Interviewer: This site asks a binder to cover a greasy patch while also satisfying the exposed backbone of a strand. The target is the putative poly [ADP-ribose] polymerase-like 100L of Invertebrate iridescent virus 6, and the design is a 73-residue minibinder.

Target: MDNLKEEETNEINYIIDQLQKLNKKFKIYTVQRFKEEEPFNKYISESVSKKTRLLIHGTRCSSVIPILQTGLKIRPSTSVHFSGKVYGEGNYFSEHVQKSLNYTGWDNDQILLIYEVHVGNEYIYEGWYNGDRGIKLNYNELLQNGYNSTYVKAGNGLQNSEIISYNEDQSKIKYIIHITK

Starting binder: MKKMTKFERMLDKLLSQGPKDIKIPQLPVIEDENGKIKIGPPLPLTIKQAQEYDELLEQGYSPDEIEEKIFNQ

Co-folded model of the target and the binder:
Amino acid sequence: MDNLKEEETNEINYIIDQLQKLNKKFKIYTVQRFKEEEPFNKYISESVSKKTRLLIHGTRCSSVIPILQTGLKIRPSTSVHFSGKVYGEGNYFSEHVQKSLNYTGWDNDQILLIYEVHVGNEYIYEGWYNGDRGIKLNYNELLQNGYNSTYVKAGNGLQNSEIISYNEDQSKIKYIIHITK
Amino acid sequence: MKKMTKFERMLDKLLSQGPKDIKIPQLPVIEDENGKIKIGPPLPLTIKQAQEYDELLEQGYSPDEIEEKIFNQ
Repeated sequence: MDNLKEEETNEINYIIDQLQKLNKKFKIYTVQRFKEEEPFNKYISESVSKKTRLLIHGTRCSSVIPILQTGLKIRPSTSVHFSGKVYGEGNYFSEHVQKSLNYTGWDNDQILLIYEVHVGNEYIYEGWYNGDRGIKLNYNELLQNGYNSTYVKAGNGLQNSEIISYNEDQSKIKYIIHITK
Repeated sequence: MKKMTKFERMLDKLLSQGPKDIKIPQLPVIEDENGKIKIGPPLPLTIKQAQEYDELLEQGYSPDEIEEKIFNQ
């Protein structure tokens, strides 16, 4: 029995529509990790902005069980990203299925993890227009200025946006999508 | 009965240990009359039962008929 909010229903349907447009067959699971619930609720309750989004974390099949057992750690295997924390030390998410598939690797089983993420007050990062030519954003500076997450806009060489959260309590897993074809 | 994929075997192994801190029920995936994909409410199915559920959907059974078959009403 699910108790989806109207907003969550719209968001998961958007992800499902993207999969259908890509001609992907899939199985979907709802996930509840009880250890995430209270920390997530507390983080949101202490934040001025309550805004959350469903966002996609593509990962290698081999990473899924460890993530389910211990949570999505800010220092997880980020081997699908460049050598670093270009937009700060955090968890990286996508709003697009196609981009998320780039992080699933070469596995026969492609796995998308769907997280509810507290994005709160978003810092819109537009790249070097403001002198950010490879200078990594500092989590503490964002927080001091009242930002909870970074939204990296597509453009200037980046084909798709990225969303970064900086606290493990800002997200909780909601779904697993197993792409079977 | 179809063979489980590698991922399904890994997930089944995790769940067979009876973890108290996680629940991962499968959601039915249904195509409506217009070809639009919809998801249904979660069912307390094992991975093998979920595979049977999917196979029966492909054969044209309704969700209610499938639940009856799986749970032996």

Designer: Every structure and binding outcome here is computed by a model, and none is measured.

Interviewer: What do the binder swaps L11E and K36T do to the strength of the complex?

Designer: They weaken it greatly in the prediction. L11, in the first helix, rests against target Y29, while K36 only grazes the target. The variant has no reliable pose to inspect. A charge on a hydrophobic face is the likelier culprit, though the swaps aren't separated.

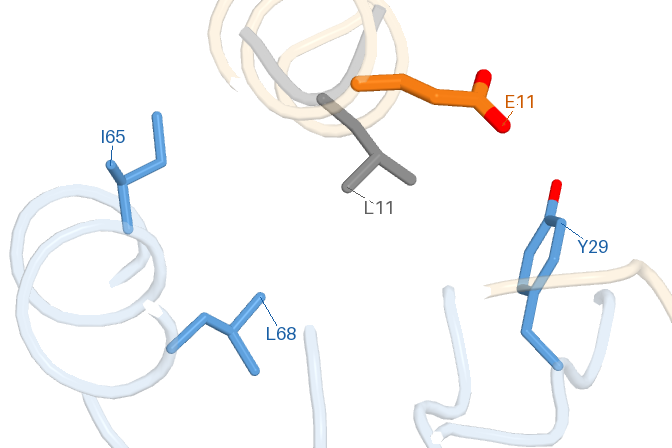
L11E near target Y29, I65 and L68, with the old side chain gray, the new one orange and target residues blue. In every panel, a dashed line is a polar contact in that particular model; a bond that most other predictions lack is treated as absent in the text.

Interviewer: Rank K6N with K23M against the current lead, still the starting design.

Designer: The lead is predicted to bind more strongly. In the first strand, M23 keeps the backbone hydrogen bond to target Q32 and the contact with target F34. Position 6 brushes target D109 either way. However, binder F7 loses its hold on D109, and binder M10 leaves target C61, which may explain the decline.

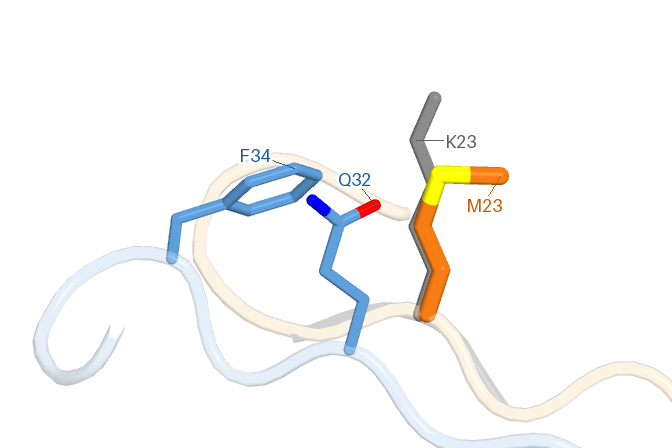
K23M beside target Q32 and F34.

Interviewer: Does binding survive L14F, P25D, I37L and A50I intact?

Designer: Yes, and predicted binding improves slightly, so all four carry forward. F14 covers target I65, L68 and Q69, as leucine did. D25 adds a hydrogen bond with target T30, L37 keeps target Q20 and F26 but loses I16, and I50 makes no steady contact. No single swap can take the credit.

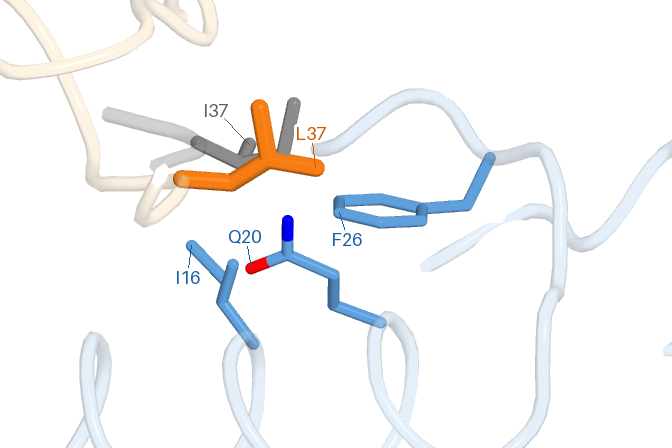
I37L among target I16, Q20 and F26.

Interviewer: My colleague thinks L27M with I39P binds more poorly than the current lead. Is that true?

Designer: No, modelled binding is comparable, and the lead stays. In a loop, M27 preserves the backbone bond to target I28 and adds packing there. In the third strand, P39 trades target T9, I12 and N13 for I16. Gains and losses may cancel.

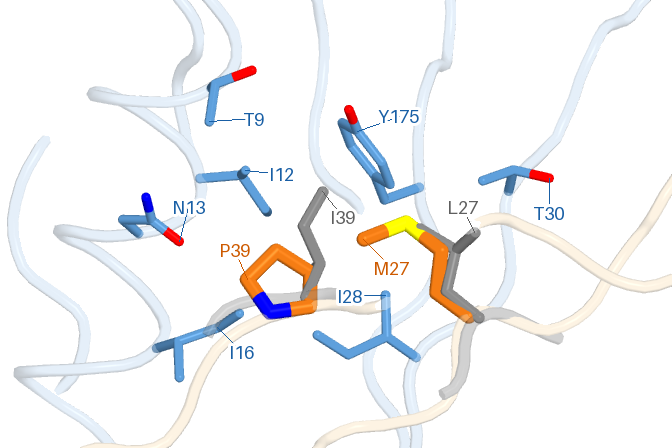
L27M and I39P with target T9, I12, N13, I16, I28, T30 and Y175.

Interviewer: Do K6N and Q26M strengthen or weaken the complex?

Designer: They strengthen it in the model, and both join the current lead. N6 still just brushes target D109, while M26, in the first strand, exchanges packing on target Y29 for a light touch on I28. Elsewhere, binder V29, L37 and P42 gain target I28, I16 and T30, respectively, so the benefit may be indirect.

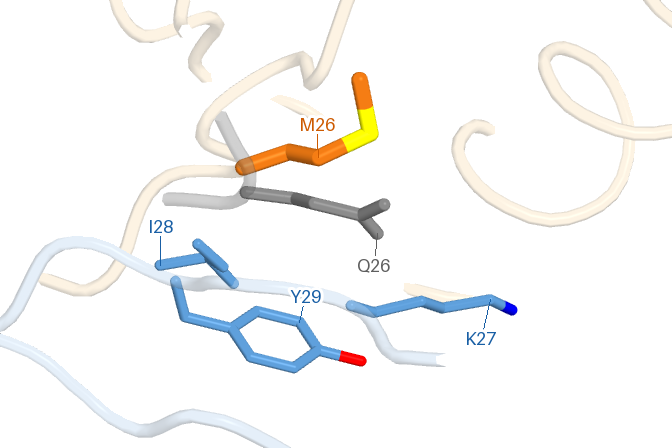
Q26M beside target K27, I28 and Y29.

Interviewer: What do D25N and L27K do to the complex?

Designer: They are predicted to weaken it greatly. The pose shifts: the backbone partner of binder position 25 changes from target T30 to Q32, and that of position 27 from target I28 to T30. Leucine's packing against target I28 and Y175 disappears. Perhaps that hydrophobic anchor keeps the strands in register, although either swap could contribute.

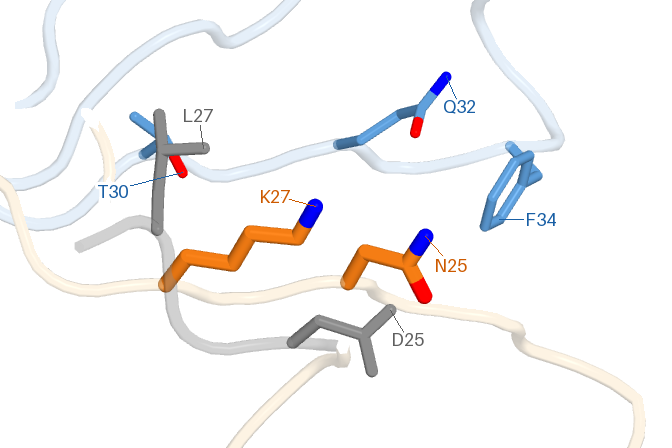
L27K and D25N with target T30, Q32 and F34, the old binder laid onto the new pose.

Interviewer: Which binds more strongly, the current lead or a variant with F14Y, K23V, I39P and I47V?

Designer: Neither; the predictions look equivalent, so the lead stays. Y14 covers the same patch as phenylalanine, and V23 retains target Q32 and F34, plausibly because backbone pairing doesn't require lysine. P39 moves from target T9 to I16, and V47 loses only a faint contact with target Y29.

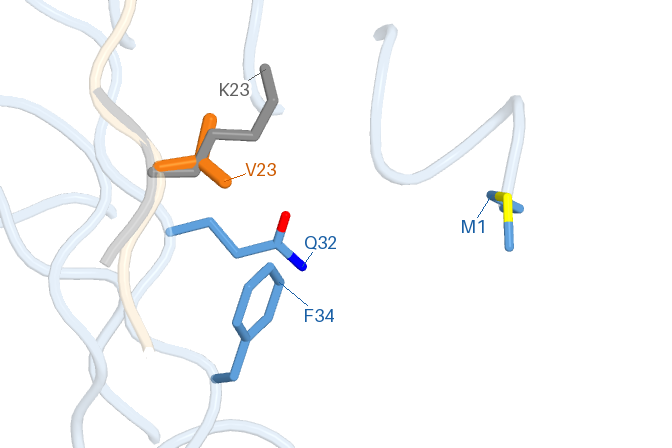
K23V with target M1, Q32 and F34.

Interviewer: Does binding come through M4K, T5S, M26Q and L37I intact?

Designer: No, it weakens in the model. Position 4 has no steady contact either way. S5 trades packing on target H178 for a hydrogen bond to D109, Q26 returns to target Y29, and I37 keeps leucine's partners. Binder L27 and V29 both lose packing on target I28, a possible cause.

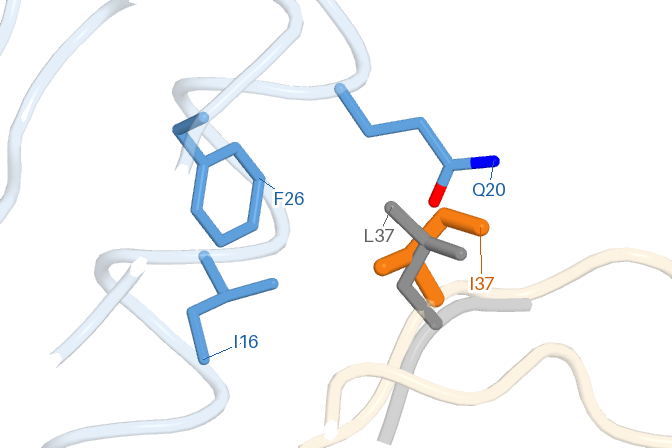
L37I among target I16, Q20 and F26.

Interviewer: Is my colleague right that T5R binds more poorly than the current lead?

Designer: Yes, according to the prediction. T5, in the loop before the first helix, lies against target H178. Arginine keeps that contact, adds a salt bridge to target D109 and hydrogen-bonds to the target backbone at N108 and T180. These contacts don't explain the loss.

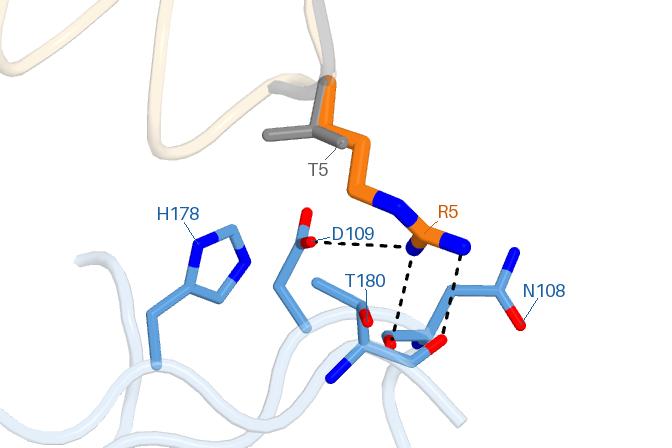
T5R with target N108, D109, H178 and T180.

Interviewer: Do F14T and K36F strengthen or weaken the complex?

Designer: They weaken the modelled complex greatly. F14 spans target I65, L68 and Q69, whereas the small, polar threonine scarcely reaches I65. Binder F7 also loses target V64 and D109. Position 36 stays peripheral, so I suspect the uncovered helical patch.

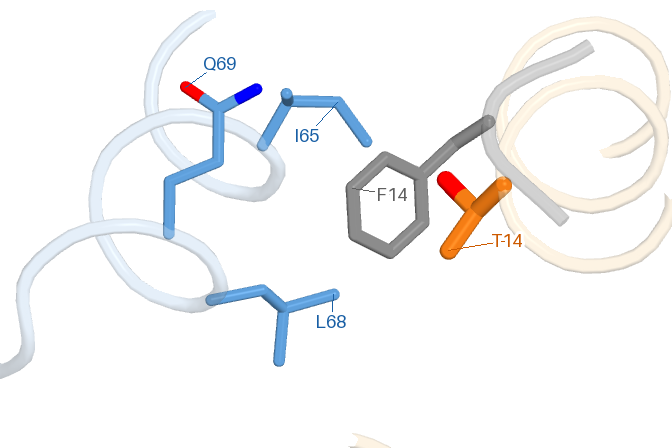
F14T facing target I65, L68 and Q69.

Interviewer: What do N6K, M10K, D21W and L27W do to its strength?

Designer: They lower the predicted strength sharply. K6 gains a hydrogen bond with target D109, but K10 only skims target C61 and I65, where methionine packed. W21 gives up the salt bridge to target K35 and takes over L68 and Q69 from binder F14. W27 trades packing on target I28 and Y175 for M1 and L4. Several of these disruptions could be responsible.

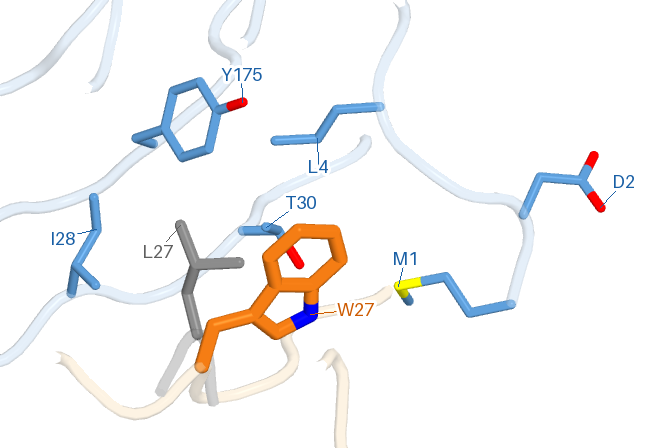
L27W with target M1, D2, L4, I28, T30 and Y175.

Interviewer: How does L11F with I39Y rank against the current lead?

Designer: They look equivalent in the model, and the lead stays. F11 keeps target Y29 and adds I176, which binder F7 loses. Y39 extends from target T9 to I12, N13 and I16. The larger rings seem to fit without a net benefit.

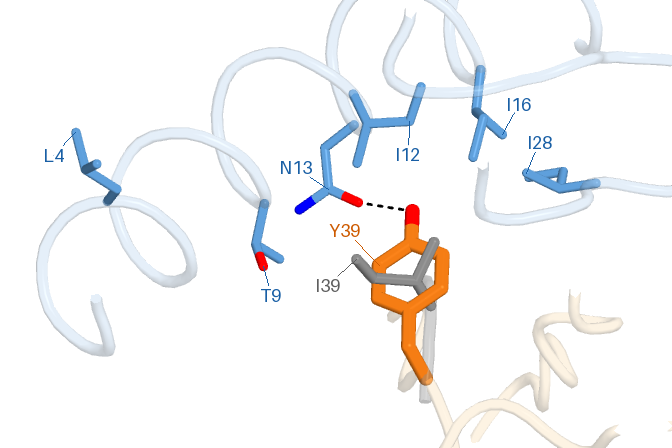
I39Y with target L4, T9, I12, N13, I16 and I28.

Interviewer: Does binding survive F14L and L37I intact?

Designer: Yes, predicted binding is about the same, so neither is kept. L14 retains only target I65, and I37 only target Q20. The thinner contacts don't explain the tie, though leucine may preserve hydrophobic cover that threonine cannot.

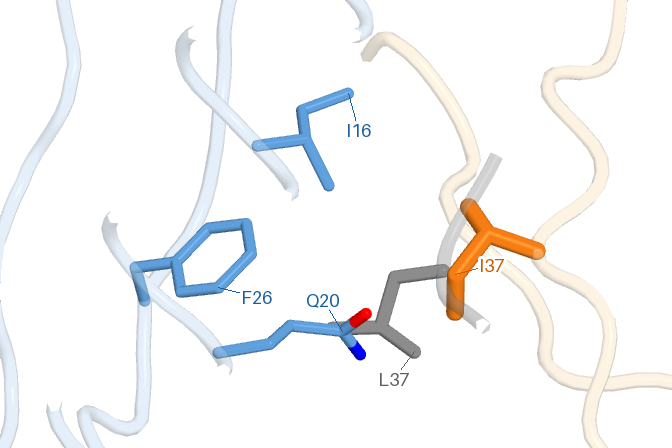
L37I beside target I16, Q20 and F26.

Interviewer: My colleague expects N6K alone to bind more poorly. Does it?

Designer: No, computed binding is comparable, and N6 stays. Lysine turns a glancing contact with target D109 into a hydrogen bond, with no evident gain. This suggests that K23M and Q26M drove the earlier rounds containing K6N, though the backgrounds differ.

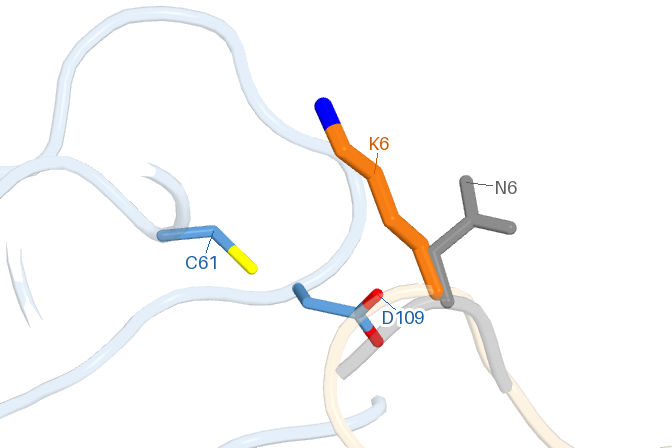
N6K near target C61 and D109.

Interviewer: Does M26Y strengthen or weaken the complex?

Designer: It strengthens the predicted complex and becomes the current lead. Methionine only grazes target I28, whereas tyrosine lies against target K27. Its ring may suit the long hydrocarbon stem of that lysine, and as a lone swap it earns the credit.

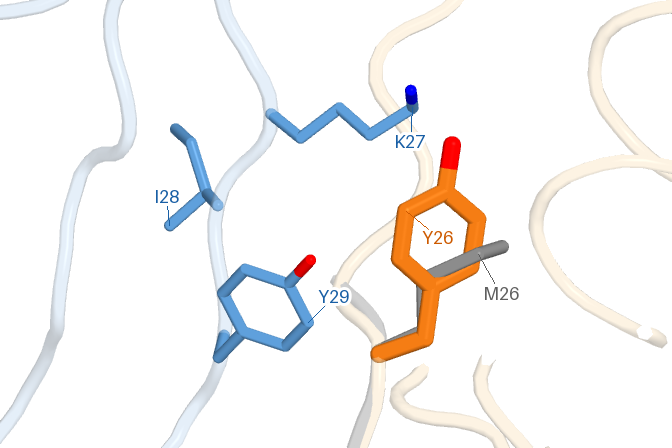
M26Y beside target K27, I28 and Y29.

Interviewer: Which design ranks highest overall?

Designer: That one, predicted to bind far better than the start. It carries K6N, L14F, P25D, Q26Y, I37L and A50I.

Final binder: MKKMTNFERMLDKFLSQGPKDIKIDYLPVIEDENGKLKIGPPLPLTIKQIQEYDELLEQGYSPDEIEEKIFNQ

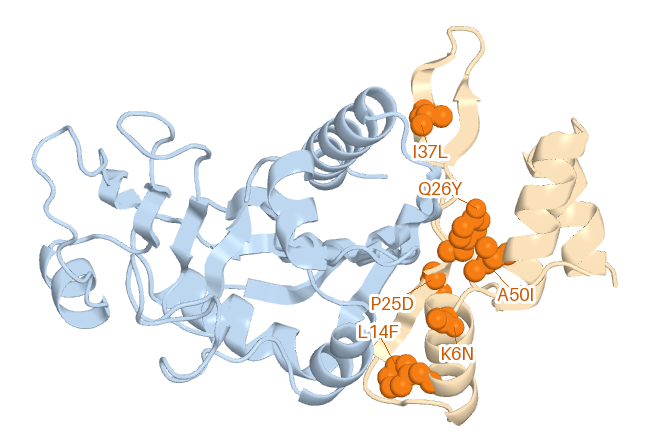
The whole final complex, with the target pale blue, the binder pale orange and side chains that differ from the start as orange spheres.

Interviewer: So what does this target want from a binder?

Designer: The predictions favor a hydrophobic helix face. Binder F7 sits among target C61, V64, I111 and I176, with binder M10 alongside. Position 11 accepts leucine or phenylalanine against target Y29, and position 14 accepts leucine or an aromatic ring over target I65.

They also favor backbone pairing in register, from binder D21 to L27 along target F34 to I28. Binder D21 offers a negative charge to target K35, tyrosine at 26 covers target K27, and leucine or methionine at 27 meets target Y175. Beyond that, binder V29 and L37 supply aliphatic packing on target I16 and F26.

The predictions argue against charges at binder positions 10, 11 and 27, threonine at 14, and tryptophan at 21 and 27, although each warning comes from combined swaps. Arginine at 5 is disfavored on its own, despite its extra contacts.